# Designing a minibinder against a Flavobacteriales protein-tyrosine-phosphatase

How can a small helical protein grip a surface that mixes charged side chains, which are costly to strip of water, with exposed aromatic and aliphatic ones? That is the problem posed by this site on a protein-tyrosine-phosphatase from Flavobacteriales. All structures and binding outcomes here come from a prediction model, not from experiment.

Target sequence: MTTPSYKILTVCLGNICRSPIAHGLVEHHANSMGITVEVDSAGTIGAHSGNAPDSRSIEIMARHGIDISNQKSRKFKLDDFGYYDLILVMDRSNYEDVVSLARDEDEVSRVKMVISDQDVPDPYYGEADGFKLVYDMLNREIPVWLGGLGR

Starting binder, 64 residues: SREEAEKERYRQEARELIKIIYPMPHTPENRKVMGELYKLMYSKNYTRELVEGLKESVRELEAQ

Each mutant is built from and compared with the reference, the best design so far. Substituted residues always belong to the binder, and the residues they contact belong to the target.

## Mutant 1

What follows from histidine in place of Arg15, arginine in place of His26 and glycine in place of Tyr42? Arg15 hydrogen-bonds to Ser93 and forms salt bridges with Glu96 and Asp97. His26 contacts Tyr124 and Tyr125, while Tyr42 has no steady partner.

Prediction: The mutant ranks worse, with no reliable binding mode. Losing the positive charge at 15 may contribute, but the effects cannot be separated.

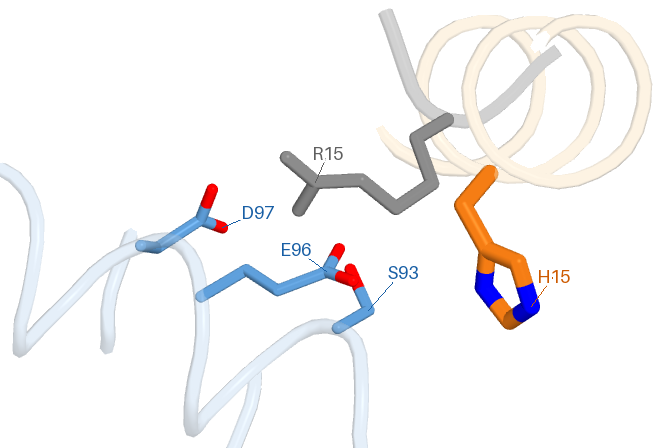
Histidine in place of Arg15 near Ser93, Glu96 and Asp97, with the old side chain gray, the new one orange and target residues blue. Throughout, dashed lines are the polar contacts of just the one model drawn; the description keeps to bonds found in a majority of the models.

## Mutant 2

How does the binder fare with glutamine in place of Glu8, valine in place of Tyr22 and asparagine in place of Tyr38? Glu8 lies near the like-charged Glu96, Tyr22 nestles among Leu13, Gly14, Ile45, His48 and Tyr124, and Tyr38 hydrogen-bonds to Asp122.

Prediction: The calculation strongly disfavors the set and cannot place it confidently. Removing the aromatic rings plausibly costs packing.

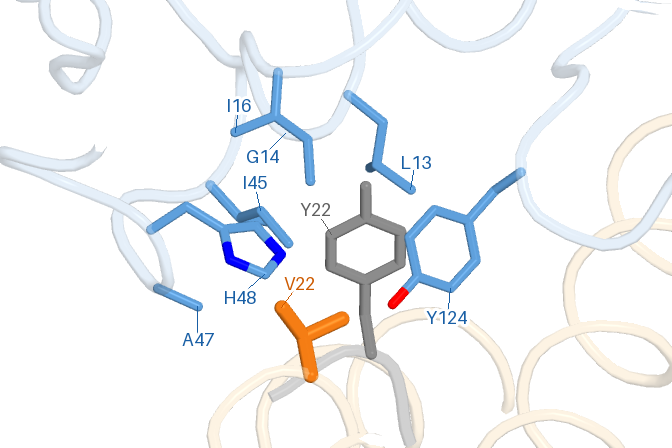
Valine in place of Tyr22 near Leu13, Ile45, His48 and Tyr124.

## Mutant 3

Arg11, in the first helix, forms a salt bridge with Glu96 but sits near the positive Arg92. What does tyrosine in its place do?

Prediction: This is expected to be a much stronger binder and becomes the reference. Tyr11 rests against Arg92 and hydrogen-bonds to the Ser93 backbone, probably turning repulsion into useful packing. Elsewhere, binder Glu8 pairs with Arg92, and binder Tyr42 gains hydrogen bonds to Arg18 and Asp91.

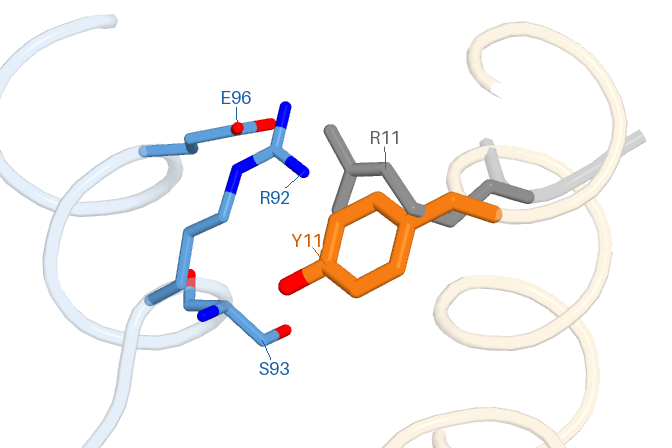
Tyrosine in place of Arg11 near Arg92, Ser93 and Glu96.

## Mutant 4

What about glutamine in place of Tyr11, the residue now touching Arg92 and Ser93?

Prediction: It ranks far worse, and its placement is uncertain. A flexible amide seemingly cannot match the reach and flat face of tyrosine.

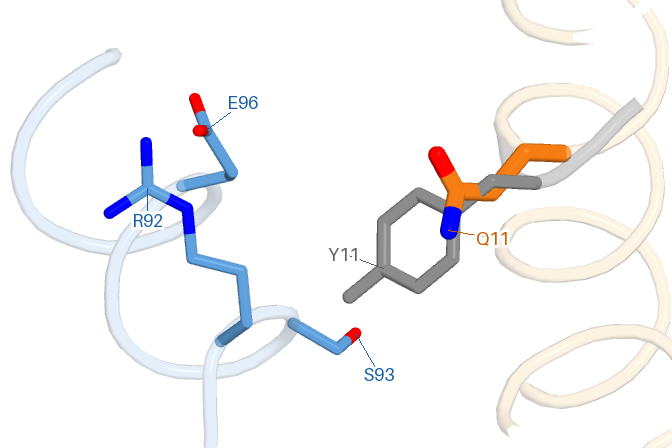
Glutamine in place of Tyr11 near Arg92, Ser93 and Glu96.

## Mutant 5

Glu8 pairs with Arg92, Gln12 hydrogen-bonds to Glu96, and Pro23 touches Ala47. What happens with aspartate in place of Glu8 and leucine in place of both Gln12 and Pro23?

Prediction: The combination is predicted to be highly deleterious, leaving no dependable complex. Shorter reach, a lost hydrogen bond or a looser loop could each be responsible.

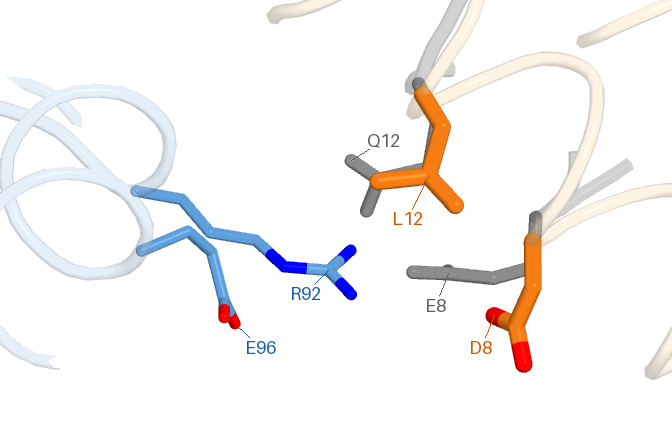
Aspartate in place of Glu8 and leucine in place of Gln12, near Arg92 and Glu96.

## Mutant 6

What comes of phenylalanine in place of Pro23, tryptophan in place of Met24 and valine in place of Asn30? Pro23 meets Ala47, and the other two only graze Tyr125.

Prediction: A weaker binder is expected. Phe23 reaches Ile45 as well as Ala47, but Trp24 and Val30 find no lasting partner. The extra contact may not repay disturbing the loop and second helix.

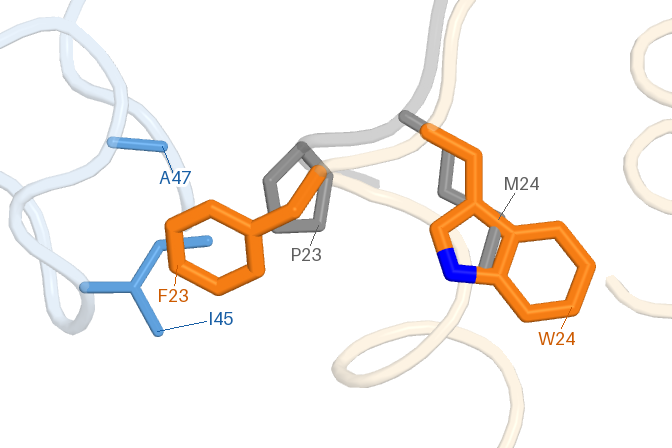
Phenylalanine in place of Pro23 and tryptophan in place of Met24, with Ile45 and Ala47.

## Mutant 7

Arg31, in the second helix, lies against Tyr125. What is the effect of methionine in its place?

Prediction: The substitution is disfavored. Met31 still touches Tyr125, but binder Tyr42 loses its hydrogen bond to Arg18 and its packing on Asp91. Arginine's charged end may help seat the helix.

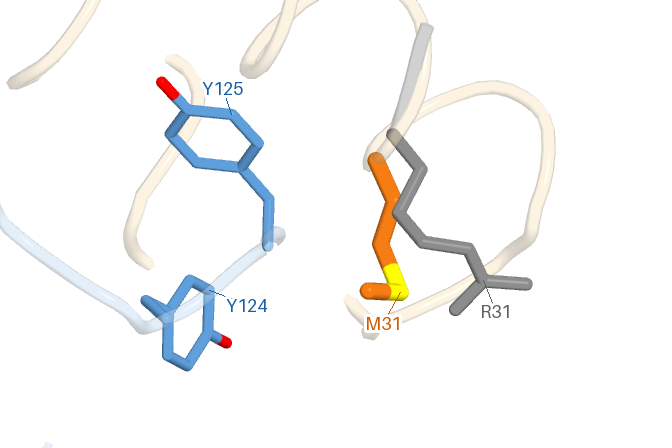
Methionine in place of Arg31 near Tyr124 and Tyr125.

## Mutant 8

What results from lysine in place of Arg15, isoleucine in place of His26 and glutamine in place of Asn30? Arg15 engages Ser93, Glu96 and Asp97. His26 hydrogen-bonds to Tyr124 and touches Tyr125, which Asn30 merely brushes.

Prediction: The mutant ranks far better, and all three substitutions enter the reference. Lys15 keeps the salt bridges without hydrogen-bonding to Ser93, Ile26 touches only Tyr125, and Gln30 has no steady partner. Binder Tyr11 gains a hydrogen bond to Glu96, and binder Arg31 one to the Tyr124 backbone, while binder Tyr42 loses those to Arg18 and the Asp122 backbone. The interface may settle better overall, but no single substitution can be credited.

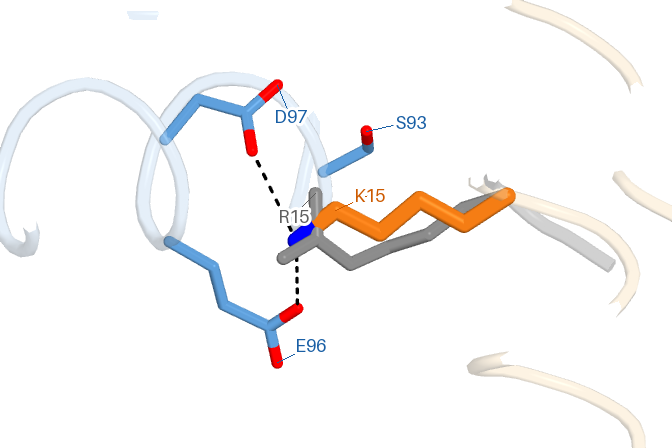
Lysine in place of Arg15 near Ser93, Glu96 and Asp97.

## Mutant 9

How do phenylalanine in place of Tyr22, valine in place of Arg31 and arginine in place of Tyr38 perform? Tyr22 occupies the patch around Leu13, Arg31 holds Tyr124 and Tyr125, and Tyr38 lies on Asp122 and Tyr125.

Prediction: They are strongly disfavored, and no trustworthy arrangement emerges. Disrupted packing around Tyr125 is a possible cause.

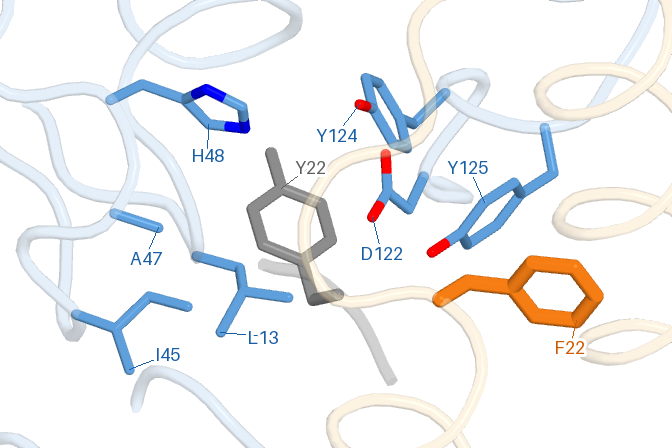
Phenylalanine in place of Tyr22, overlaid on the reference pose near Leu13, Ile45, His48 and Tyr124.

## Mutant 10

What of glutamine in place of Tyr11, arginine in place of Lys15 and lysine in place of Tyr42? Tyr11 contacts Arg92, Ser93 and Glu96, and Lys15 bridges Glu96 and Asp97. Tyr42 hydrogen-bonds to Asp91 and covers Asp119, Pro121 and Asp122.

Prediction: Much weaker binding is expected, with no convincing pose. Gln11 ranked far worse alone and could suffice to explain this.

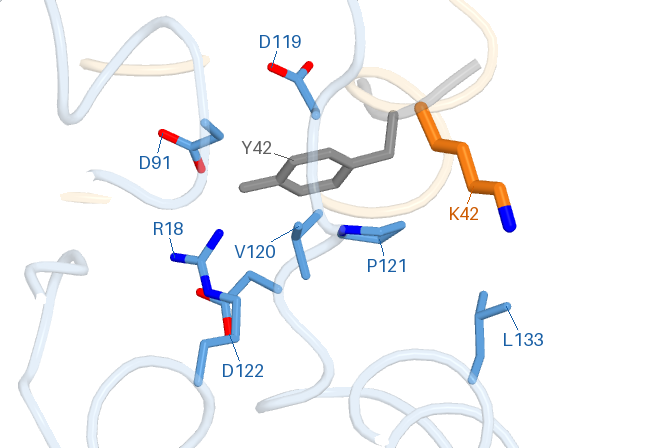
Lysine in place of Tyr42, overlaid on the reference pose near Asp91, Asp119, Pro121 and Asp122.

## Mutant 11

Gln30, in the second helix, makes no steady target contact. What does glycine in its place do?

Prediction: It is predicted to be highly deleterious. Gly30 also has no partner. Binder Tyr11 loses Glu96, though binder Lys15 and Ile26 gain contacts with Ser93 and Tyr124, respectively. Glycine probably destabilizes the helix, an effect that contacts alone would not reveal.

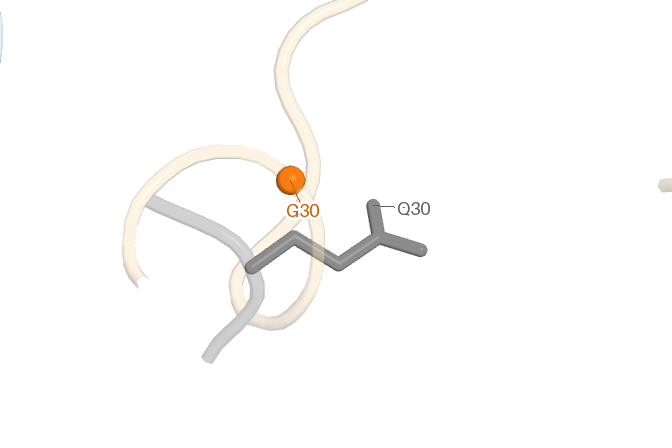
Glycine in place of Gln30, with no target residue close enough to show.

## Mutant 12

Tyr42 spans Asp91, Asp119, Pro121 and Asp122. How does leucine fare in its place?

Prediction: It ranks worse. Leu42 retains only Pro121, suggesting that a shorter, branched side chain cannot cover this surface.

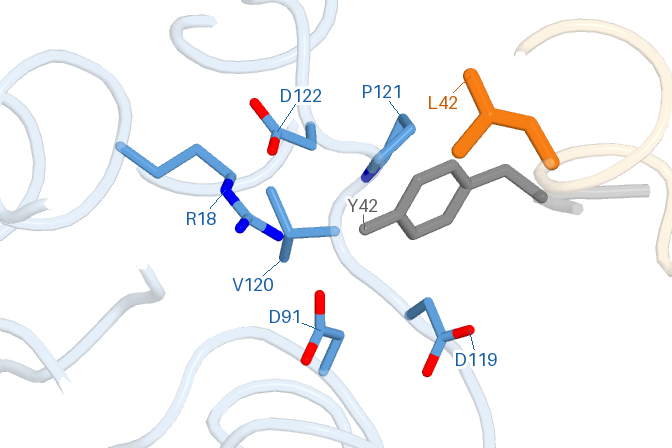
Leucine in place of Tyr42 near Asp91, Asp119, Pro121 and Asp122.

## Mutant 13

What does phenylalanine in place of Tyr22 do by itself, against Leu13, Gly14, Ile45, His48 and Tyr124?

Prediction: The substitution is predicted to be neutral, so the reference keeps tyrosine. Phe22 makes the same contacts, implying that the hydroxyl is dispensable and that mutant 9 probably suffered from its other substitutions.

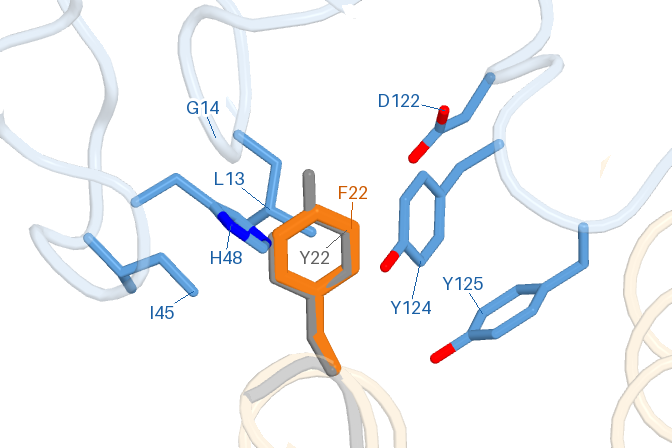
Phenylalanine in place of Tyr22 among Leu13, Gly14, Ile45, His48 and Tyr124.

## Mutant 14

Lys19 forms a salt bridge with Asp97. What changes with arginine in its place?

Prediction: It ranks about the same, and lysine stays. Arg19 preserves the bridge and also touches Ile45, so either positive side chain appears adequate.

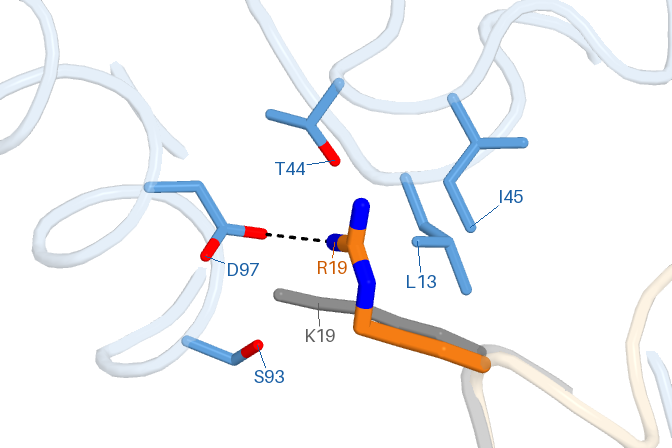
Arginine in place of Lys19 near Ile45 and Asp97.

## Mutant 15

What follows from phenylalanine in place of Ile21, alanine in place of Arg31 and methionine in place of Lys44? Ile21 and Lys44 skim Tyr125 and Asp117, respectively. Arg31 holds Tyr124 and Tyr125, close to the like-charged Arg56.

Prediction: The calculation strongly disfavors this mutant. All three new residues barely reach the target, and binder Tyr11 loses Glu96. Despite some gains elsewhere, losing Arg31's contacts is a plausible cause, though not an isolated one.

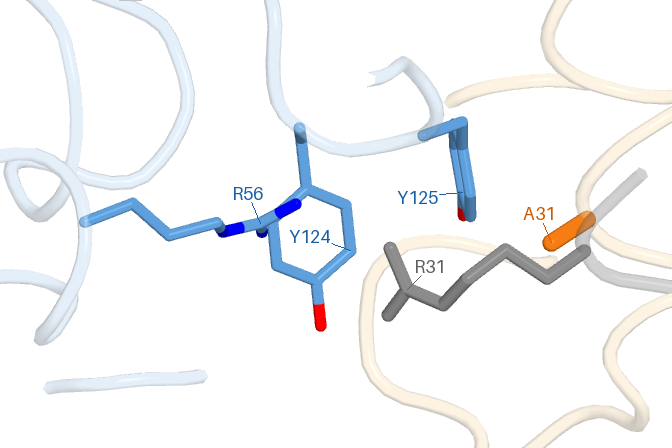
Alanine in place of Arg31 near Arg56, Tyr124 and Tyr125.

## Mutant 16

Tyr42 hydrogen-bonds to Asp91 and lies across Asp119, Pro121 and Asp122. What about phenylalanine in its place?

Prediction: Binding is expected to be about unchanged, and tyrosine is retained. Phe42 loses the hydrogen bond but keeps the packing. Together with leucine's result, this suggests that the ring is what counts.

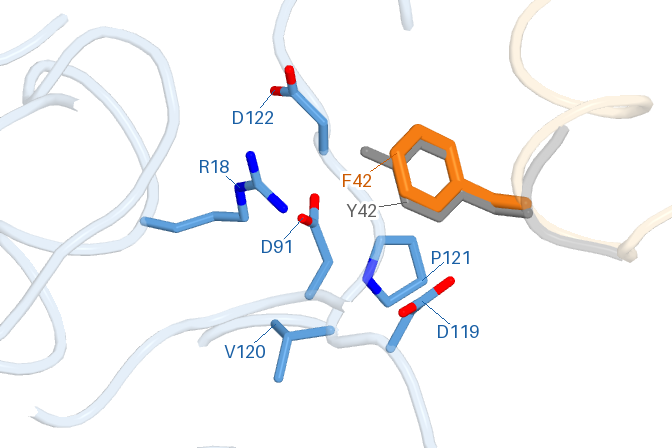
Phenylalanine in place of Tyr42 near Asp91, Asp119, Pro121 and Asp122.

## Mutant 17

What happens with histidine in place of Tyr11, valine in place of Arg31 and glutamate in place of Tyr38? Tyr11 engages Arg92, Ser93 and Glu96, Arg31 holds Tyr124 and Tyr125, and Tyr38 touches Asp122 and Tyr125.

Prediction: The set ranks far worse, without a credible complex. Both helices may lose their footing, and Glu38 could repel Asp122.

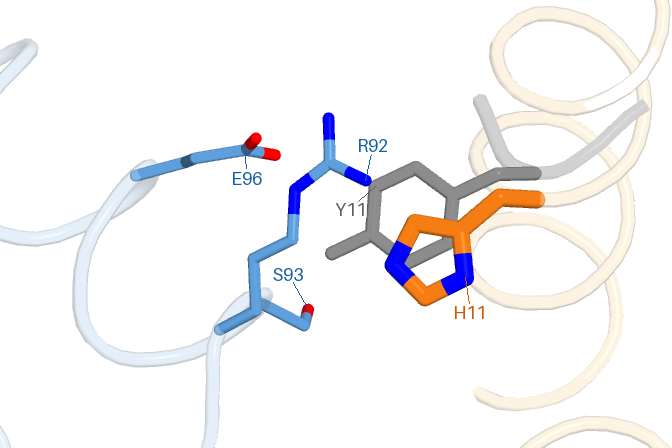
Histidine in place of Tyr11, overlaid on the reference pose near Arg92, Ser93 and Glu96.

## Mutant 18

Tyr11 rests on Arg92 and hydrogen-bonds to Glu96 and the Ser93 backbone. How does phenylalanine fare in its place?

Prediction: A much weaker binder is expected, with no reliable placement. Given glutamine's result too, this position seems to need both ring and hydroxyl.

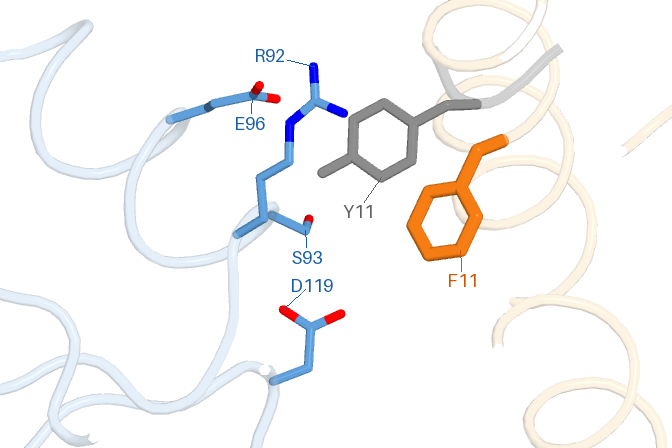
Phenylalanine in place of Tyr11 near Arg92, Ser93 and Glu96.

## The resulting design

The best design is mutant 8, carrying Tyr11, Lys15, Ile26 and Gln30. It ranks far better than the start, and its interface is predicted with confidence.

Final sequence: SREEAEKERYYQEAKELIKIIYPMPITPEQRKVMGELYKLMYSKNYTRELVEGLKESVRELEAQ

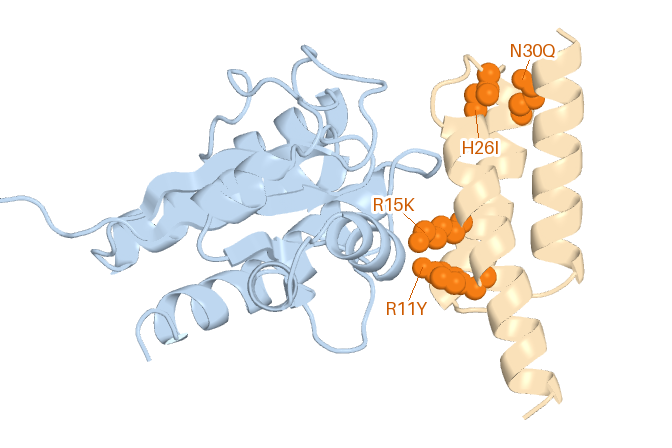
The final complex, with the target pale blue, the binder pale orange and side chains that differ from the start as orange spheres.

## What this target wants

On the binder's first helix, the predictions favor tyrosine at 11, against target Arg92, Ser93 and Glu96, and positive residues at 15 and 19, facing the acidic Glu96 and Asp97. Either tyrosine or phenylalanine suits position 22, in the target's Leu13 patch, and position 42, over its Pro121.

Around target Tyr124 and Tyr125, the favored binder presents Ile26, Arg31, Met34 and Tyr38, although only Arg31 is tested alone. The calculations argue against removing the hydroxyl at 11, putting leucine at 42, trading Arg31 for a nonpolar residue, or placing glycine at helical position 30, even though that position has no steady target contact.